# Antibody Fv substitutions against a Fusarium AA1-like domain-containing protein

The target is an AA1-like domain-containing protein from Fusarium.

Target sequence: MASRELLVVILNHTNEELNLELESPSLEHAHWLASSDSRPPQEILAGESGMLRCEPNHMGRGFEGSVTYRIVGFEMNNKVTFSWNIPYVGLNKYNCSYPADAFNVKVLGGRGNQAVVVFVFEPSLRSDTN

Starting Fv, with heavy (HC) and light (LC) chains each numbered sequentially: VH: QVHLEESGGGLVKPGGSLRLSCVASGFIFSHLGMSWIRQAPGKGLEWLSYINWDGSEISNADSMKGRFTISRDNARSSLYLQVHSLRVEDTAVYYCARFAFNYLRNSVYFTHWGQGTLVTVSS VL: QSALTQPPSASGTPGQRVTISCSGSSSNIGSYSVHWYQQLPGTAPKLLIYSNNNRKSGVPDRFSGSRSGTSASLAISGLRSEDEADYYCAAWDSGLGGLVFGTGTKVTVL

Predicted starting complex, target first:
């Protein structure tokens, strides 16, 4: 209970399937919780969600990580990355990398020592300019 | 909303040629592979060709070999099928479609289809 | 030789369950995922089921797909009049180096 813990929720609000990249995920100074549903899912189908749970290896140390998904159907500029940096002291930080000409990611929540962050992967308002 | 609009079909005599076009909207056309599929009247679906996002990779069904050429113009969000030496058996509705490949599932499929353009080859 | 085999027709009354088989070989269904397309009368095909058992967004859950060995099946539970259409299975074929479609099944609602 005193341990820092992060629950990451990924909402796939697009018409595209997401597939976990082979060399993803990445964790630094953290590990996945023991249950099988704590590891990043291999697939997040269109309109569905995925979850992962991680905690630091050592009390009193921050941790960070990321997951990268391939956007199925796209042959280039086809990856979305969700990243977190959970310091021992200070505010949690979240970053995303995505094809901004087609998609957007919103970041919700994610505060505190037992944080829940929600990444909302969604179409860009500019997706129809092509 | 993804939209694909074919055009360029019509009545042509055997031995003739047509250029079929497909204009895309509602997505970033230059990021995706595309295909042509046809359907003869009262018959099933037949895959014809695939072209990748930049046109550097093309795959054709054996039935097309030597007579049909797929191409794309990403600046115009357009896909083309140049058809030559047309025969009566080439009479069909020609569809363009968005191609998807999911290597995790060994899945090759078409996410979206146009309405089709009819080619009639008749003397 | 280049088509997956489907029954030419299937029928049921409203509310019944209808299944459509799709038979292939080790070079296609035995190795690659199966997809299903619905073609309503006078319209273009649309994707219904992809990667064996995933429903395309907006497809009712009364449609389901499965794959076993070199065969696949589409099931329509709770059959409705709007399901009257042609249904095609499809898969990649490594022997041909291309996509193959099934022969098609016309579903009639009695």
């Amino acid at each position: 209970m005193a341990s820092r813990e992060l629950l990451v929720v990924i909402l796939n609000h697009t018409n595209e399937e997401l597939n976990l990249e082979l060399e993803s995920p990445s964790l630094e100074h953290a590990h996945w919780l023991a249950s099988s549903d704590s590891r990043p899912p291999q697939e997040i189908l269109a309109g569905e969600s995925g979850m992962l749970r991680c905690e630091p290896n050592h009390m009193g140390r921050g941790f960070e990580g990321s997951v990268t998904y391939r956007i199925v159907g796209f042959e280039m500029n086809n990856k979305v990355t969700f990243s977190w940096n959970i310091p021992y002291v200070g505010l949690n930080k979240y970053n995303c990398s995505y094809p901004a000409d087609a998609f957007n990611v919103k970041v919700l929540g994610g505060r505190g020592n037992q944080a829940v962050v929600v990444f909302v992967f969604e179409p860009s308002l500019r997706s129809d300019t092509n | 909303q993804v939209h694909l609009e074919e055009s360029g079909g019509g009545l042509v005599k055997p031995g003739g040629s047509l250029r079929l076009s497909c204009v895309a909207s509602g997505f970033i056309f230059s990021h995706l592979g595309m295909s042509w599929i046809r359907q003869a009247p009262g018959k099933g679906l037949e895959w014809l060709s695939y072209i990748n996002w930049d046109g550097s990779e093309i795959s054709n069904a054996d039935s097309m070999k030597g007579r049909f050429t797929i191409s794309r113009d990403n600046a115009r969000s357009s896909l083309y099928l140049q058809v030559h030496s047309l025969r009566v058996e080439d009479t069909a509705v020609y569809y363009c479609a968005r191609f998807a490949f999911n290597y995790l599932r060994n899945s090759v499929y078409f996410t979206h289809w146009g309405q089709g353009t009819l080619v009639t080859v008749s003397s | 030789q280049s088509a997956l085999t489907q029954p030419p027709s299937a029928s049921g009354t409203p509310g019944q369950r209808v299944t459509i088989s799709c038979s292939g070989s080790s070079s296609n269904i035995g190795s690659y995922s199966v997809h299903w397309y619905q073609q309503l009368p006078g319209t273009a095909p649309k994707l219904l089921i992809y990667s064996n058992n995933n429903r395309k967004s907006g497809v009712p859950d009364r449609f389901s797909g499965s794959r076993s060995g070199t065969s696949a099946s589409l099931a329509i539970s709770g059959l409705r009049s709007e399901d009257e259409a042609d249904y095609y299975c499809a898969a990649w074929d490594s022997g041909l180096g291309g996509l193959v479609f099934g022969t098609g099944t016309k579903v009639t609602v009695l």

All structures and binding effects described here are computed, not measured.

## Phenylalanine in place of HC His31

The mutant with phenylalanine in place of HC His31 is predicted to be less able to bind the target. His31 rests against target Phe74, Met76 and Asn77 and shares a backbone hydrogen bond with target Glu75. Phenylalanine keeps a ring but lacks polar atoms, which may matter here, although the mutant cannot be placed reliably. The starting Fv remains the working design.

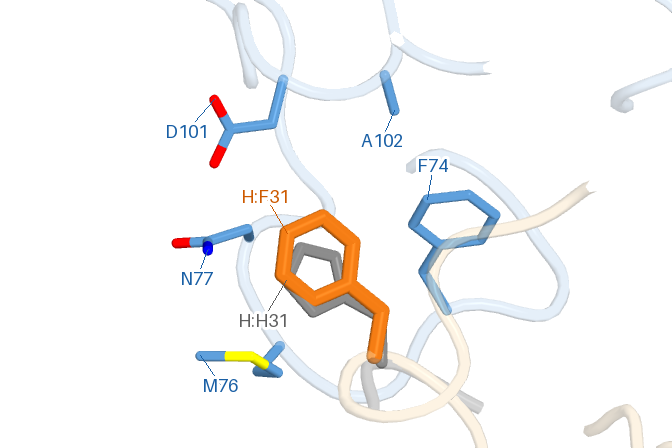
Phenylalanine (orange) in place of HC His31 (gray), with target Phe74, Met76, Asn77, Asp101 and Ala102 (blue). Throughout, dashed lines are the polar contacts of just the one model drawn; only those that persist from model to model count as bonds in the text.

## Serine in place of HC Phe27, asparagine in place of HC Trp53

The model suggests that serine in place of HC Phe27, together with asparagine in place of HC Trp53, lowers affinity. Phe27 only grazes target Ser127, whereas Trp53, in CDR-H2, covers target Glu75 and Met76 and makes a backbone hydrogen bond to Glu75. Both substitutions remove aromatic bulk, but their effects cannot be separated and the binding geometry is uncertain. Neither is kept.

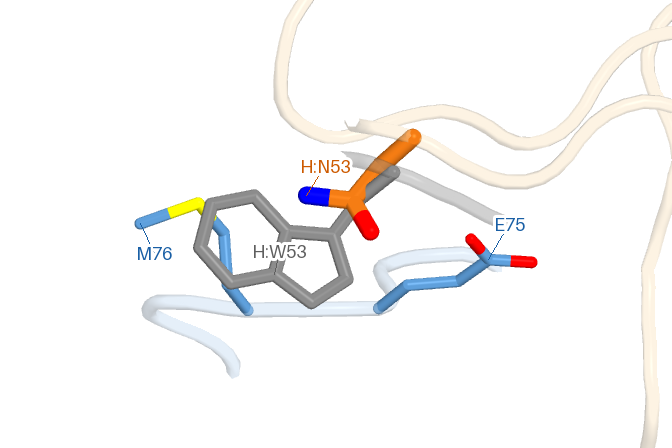
Asparagine in place of HC Trp53, with target Glu75 and Met76.

## Asparagine in place of HC His31

Asparagine in place of HC His31 weakens the predicted interaction. The amide is polar but offers less surface than histidine to target Phe74 and Met76. With no dependable model of this complex, that explanation is tentative. His31 stays.

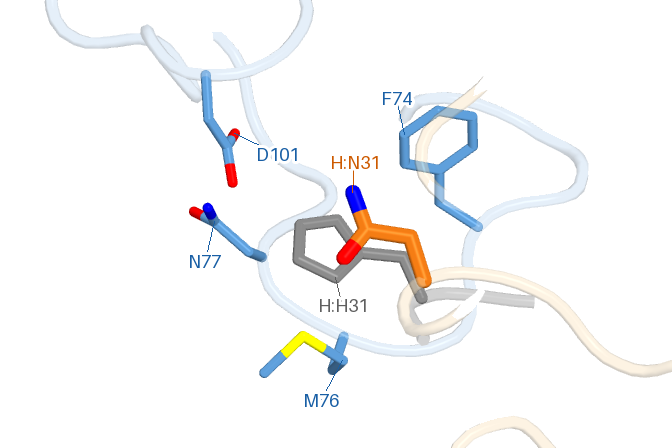
Asparagine in place of HC His31, laid onto the earlier pose, with target Phe74, Met76, Asn77 and Asp101.

## Tyrosine in place of HC His31, proline in place of HC Tyr103

Tyrosine in place of HC His31, with proline in place of HC Tyr103, appears to improve modelled binding greatly. Tyr31 preserves the histidine's contacts, extends the packing to target Asp101, and adds hydrogen bonds to target Asn77 and Asp101. A ring tipped with a hydroxyl plausibly suits this mix of nonpolar and polar neighbors. In CDR-H3, Pro103 sits against target Arg70, which Tyr103 only brushes. This mutant alone cannot apportion the gain, and both substitutions enter the working design.

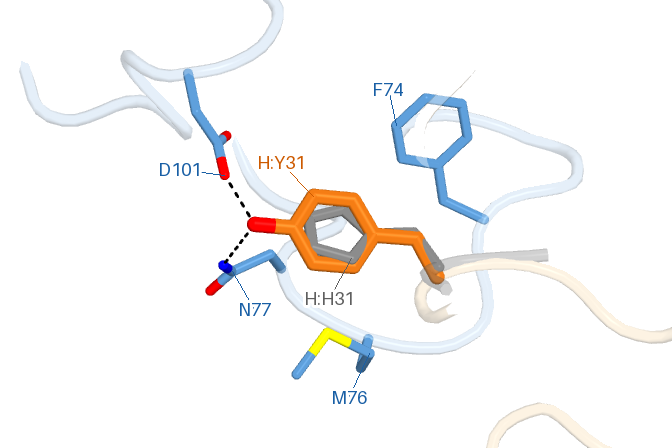
Tyrosine in place of HC His31, with target Phe74, Met76, Asn77 and Asp101.

## Valine in place of HC Ala100

Valine in place of HC Ala100 is expected to leave the Fv better able to bind. Alanine scarcely reaches target Gly73, while valine lies against both Val72 and Gly73, probably filling spare room with its two extra methyl groups. HC Arg98 also gains packing against Gly73 and a hydrogen bond to its backbone. Val100 is carried forward.

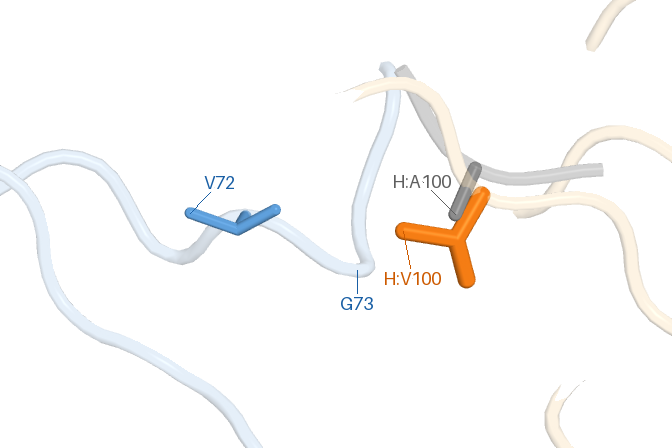
Valine in place of HC Ala100, with target Val72 and Gly73.

## Asparagine in place of HC Arg105

The model suggests that asparagine in place of HC Arg105 leaves affinity lower than before. Arginine forms a salt bridge with target Glu43, whereas the shorter, neutral asparagine holds no lasting contact. HC Val100 also loses its packing against target Val72. Reach and positive charge both seem useful here, and Arg105 stays.

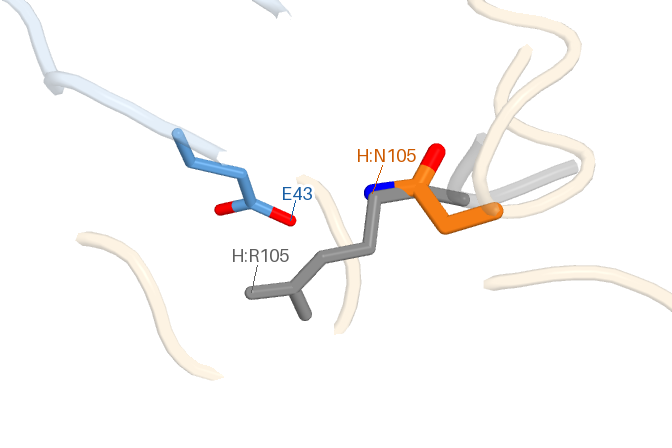
Asparagine in place of HC Arg105, with target Glu43.

## Leucine in place of HC Tyr50 and HC Asn102

Leucine in place of both HC Tyr50 and HC Asn102 sharply weakens the computed interaction. Tyr50 packs against and hydrogen-bonds to target Glu75, while Asn102 hydrogen-bonds to target Glu17 and rests on Val72. Leucine's side chain can supply neither bond. The mutant has no reliable placement, and the loss cannot be assigned to either position. Both substitutions are dropped.

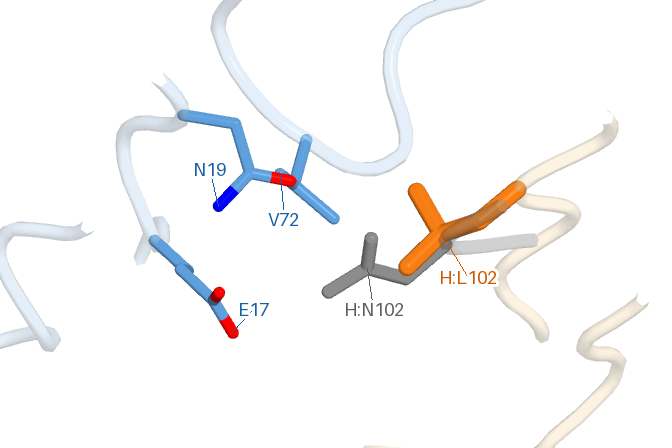
Leucine in place of HC Asn102, with target Glu17, Asn19 and Val72.

## Leucine in place of HC Tyr31

Leucine in place of HC Tyr31 appears to impair modelled binding severely. It retains the packing against target Phe74 and Met76 and the backbone bond with Glu75, but gives up Asn77 and Asp101. The contacts of HC Arg98 with target Gly73, and of HC Val100 with target Val72, also disappear. Nonpolar packing alone seems insufficient, and Tyr31 is retained.

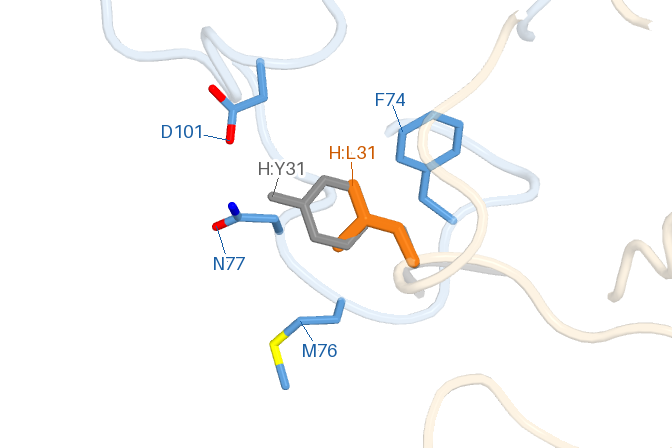
Leucine in place of HC Tyr31, with target Phe74, Met76, Asn77 and Asp101.

## Arginine in place of HC Tyr31

The mutant with arginine in place of HC Tyr31 is predicted to be far less able to bind. Arginine still lies against target Phe74, Met76 and Asn77 and forms a salt bridge with Asp101, but lacks tyrosine's hydrogen bond to Asn77 and packing against Asp101. A charge pair on a flexible side chain apparently cannot replace the fit of the rigid ring. The working design is unchanged.

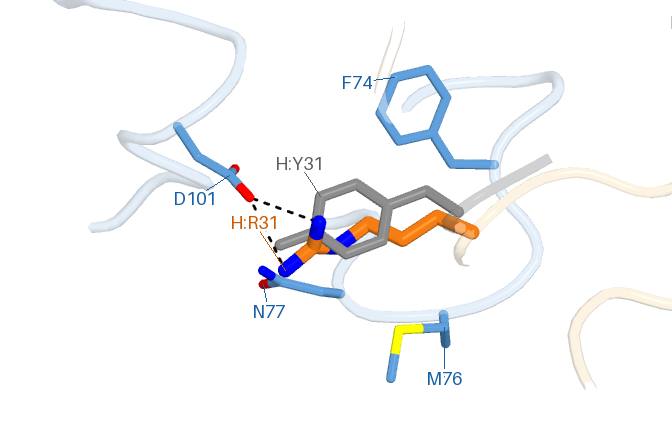
Arginine in place of HC Tyr31, with target Phe74, Met76, Asn77 and Asp101.

## Asparagine in place of HC Tyr31

The model suggests that asparagine in place of HC Tyr31 leaves affinity much lower. In this background, asparagine touches target Phe74 and Met76 and hydrogen-bonds to Asn77, but does not reach Asp101. HC Arg98 again loses target Gly73. Together, the mutants at position 31 imply that the site favors ring, length and polar tip combined. Tyr31 stays.

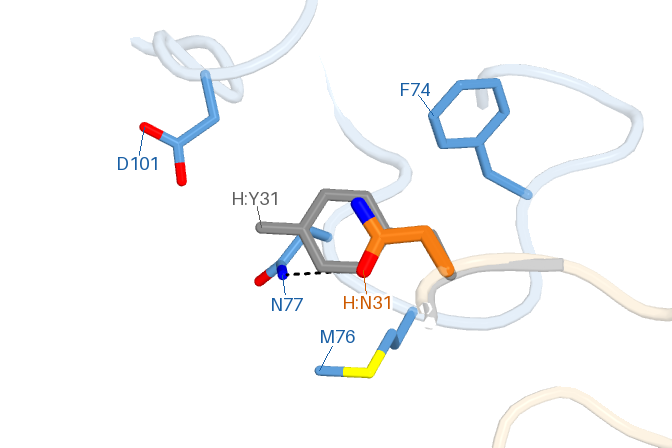
Asparagine in place of HC Tyr31, with target Phe74, Met76, Asn77 and Asp101.

## Glycine in place of HC Pro103

Glycine in place of HC Pro103 leaves the predicted interaction about the same. Proline now only skims target Arg70, and glycine makes no persistent contact. Neither that contact nor proline's rigidity seems important, which points to Tyr31 as the likelier source of the earlier paired gain, although removing Tyr103 is never tested alone. Pro103 remains.

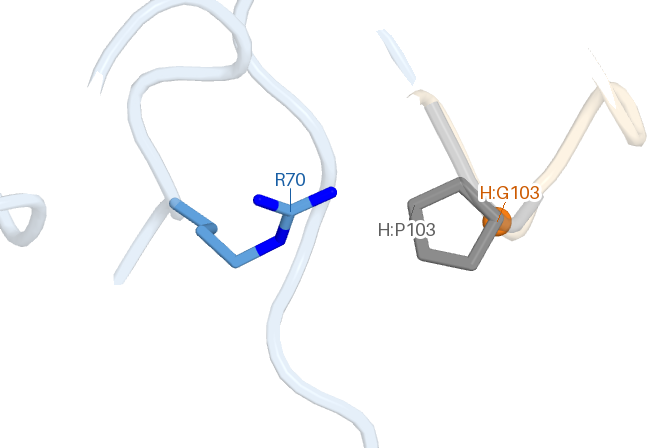
Glycine in place of HC Pro103, with target Arg70.

## Isoleucine in place of HC Asn102

Isoleucine in place of HC Asn102 appears to impair computed binding greatly. The hydrogen bond to target Glu17 and the packing against Val72 give way to a glancing contact with Asn19, and the Fv shifts. HC Arg98 loses target Gly73, and HC Leu104 loses target Asn19. New contacts, from HC Leu32 to Gly73 and LC Tyr50 to Glu17, do not compensate. The small amide probably helps position CDR-H3, and it is kept.

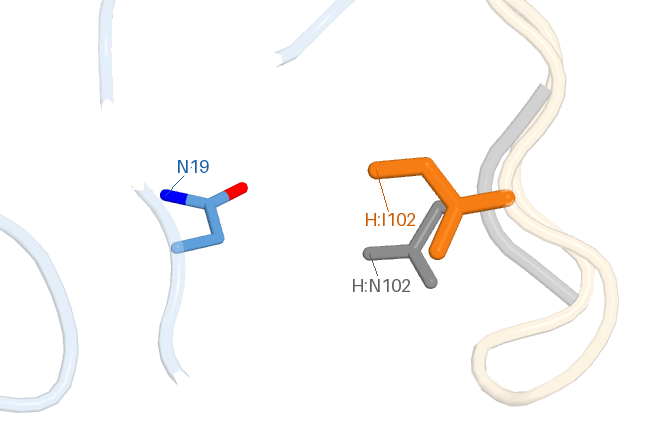
Isoleucine in place of HC Asn102, with the old binder laid onto the new pose and target Asn19 shown.

## Phenylalanine in place of HC Tyr50

Phenylalanine in place of HC Tyr50 is expected to leave the Fv less able to bind. Removing only the hydroxyl abolishes the hydrogen bond to target Glu75 and leaves the ring in marginal contact. The glutamate seems to need a hydrogen-bond donor here, so HC Tyr50 stays.

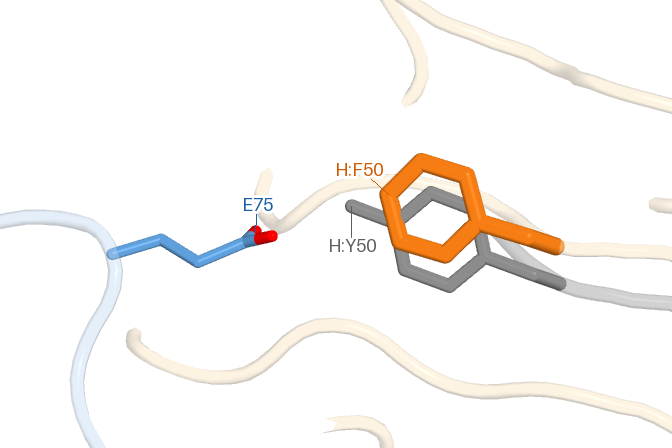
Phenylalanine in place of HC Tyr50, with target Glu75.

## Aspartate in place of HC Gly33, proline in place of LC Tyr50

The model suggests that aspartate in place of HC Gly33, with proline in place of LC Tyr50, leaves affinity far lower. The Gly33 backbone hydrogen-bonds to target Glu75, and LC Tyr50, a framework residue, lightly touches target Glu17 and Leu45. Aspartate could crowd and repel Glu75, and proline could distort the LC backbone, but the uncertain structure cannot distinguish these possibilities. Neither substitution is adopted.

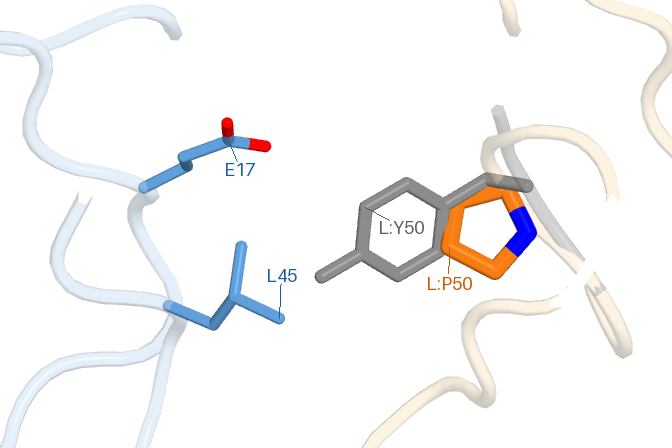
Proline in place of LC Tyr50, laid onto the earlier pose, with target Glu17 and Leu45.

## Arginine in place of LC Asn54

Arginine in place of LC Asn54 strengthens the predicted interaction. This CDR-L2 asparagine hardly meets target Leu45, whereas arginine lies against it and forms salt bridges with target Glu17 and Glu43. LC Tyr50 also gains packing and a hydrogen bond with Glu17. A long, positive side chain appears well matched to this acidic patch, and Arg54 joins the working design.

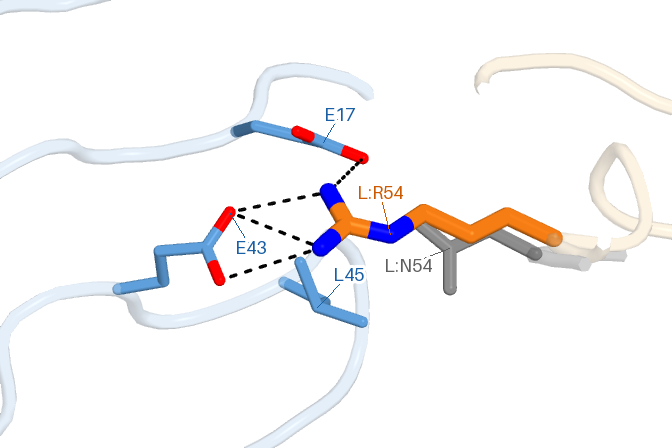
Arginine in place of LC Asn54, with target Glu17, Glu43 and Leu45.

## Tryptophan in place of HC Phe99, tyrosine in place of HC Phe101

Tryptophan in place of HC Phe99, with tyrosine in place of HC Phe101, appears to have little effect on modelled binding. Before and after, position 99 only grazes target Glu75 and position 101 only grazes target Val72. The added bulk and polar groups find no new partners, and neither substitution is kept.

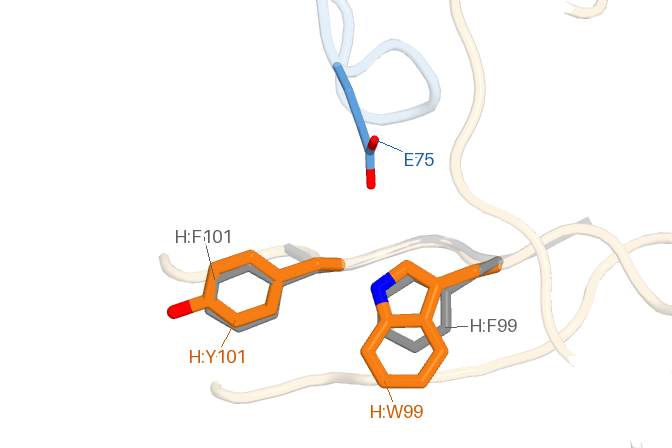
Tryptophan in place of HC Phe99 and tyrosine in place of HC Phe101, with target Glu75.

## The resulting design

The best design carries HC Tyr31, Val100 and Pro103 and LC Arg54. It is predicted to bind far better than the starting Fv, with a confidently modelled interface.

Final sequences: VH: QVHLEESGGGLVKPGGSLRLSCVASGFIFSYLGMSWIRQAPGKGLEWLSYINWDGSEISNADSMKGRFTISRDNARSSLYLQVHSLRVEDTAVYYCARFVFNPLRNSVYFTHWGQGTLVTVSS VL: QSALTQPPSASGTPGQRVTISCSGSSSNIGSYSVHWYQQLPGTAPKLLIYSNNRRKSGVPDRFSGSRSGTSASLAISGLRSEDEADYYCAAWDSGLGGLVFGTGTKVTVL

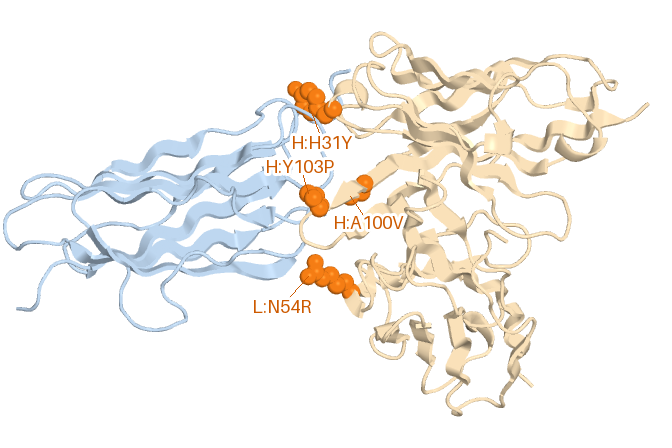
The final complex, with the target pale blue, the binder pale orange and the side chains that differ from the start as orange spheres.

## What the target favors in a binder

Along the target loop from Val72 to Asn77, the predictions favor close packing combined with hydrogen bonds. Tyrosine at HC 31 spans Phe74, Met76 and Asn77 and reaches target Asp101. Valine at HC 100 fits against Val72 and Gly73, and the hydroxyl of HC Tyr50 engages Glu75. HC Trp53 and Gly33 also contact Glu75, but are changed only in paired mutants, so their individual importance is less certain.

At the target's other glutamates, the predictions favor positive charge and hydrogen-bond donors: HC Arg105 at Glu43, LC Arg54 at Glu17 and Glu43, and HC Asn102 at Glu17 and neighboring Asn19. HC Arg98 pairs with target Glu16, though it is never varied.

The predictions disfavor nonpolar replacements at HC 50 and 102, a short neutral residue at HC 105, and every tested alternative to tyrosine at HC 31, including arginine despite its salt bridge. HC 99, 101 and 103 make little contact and appear more tolerant.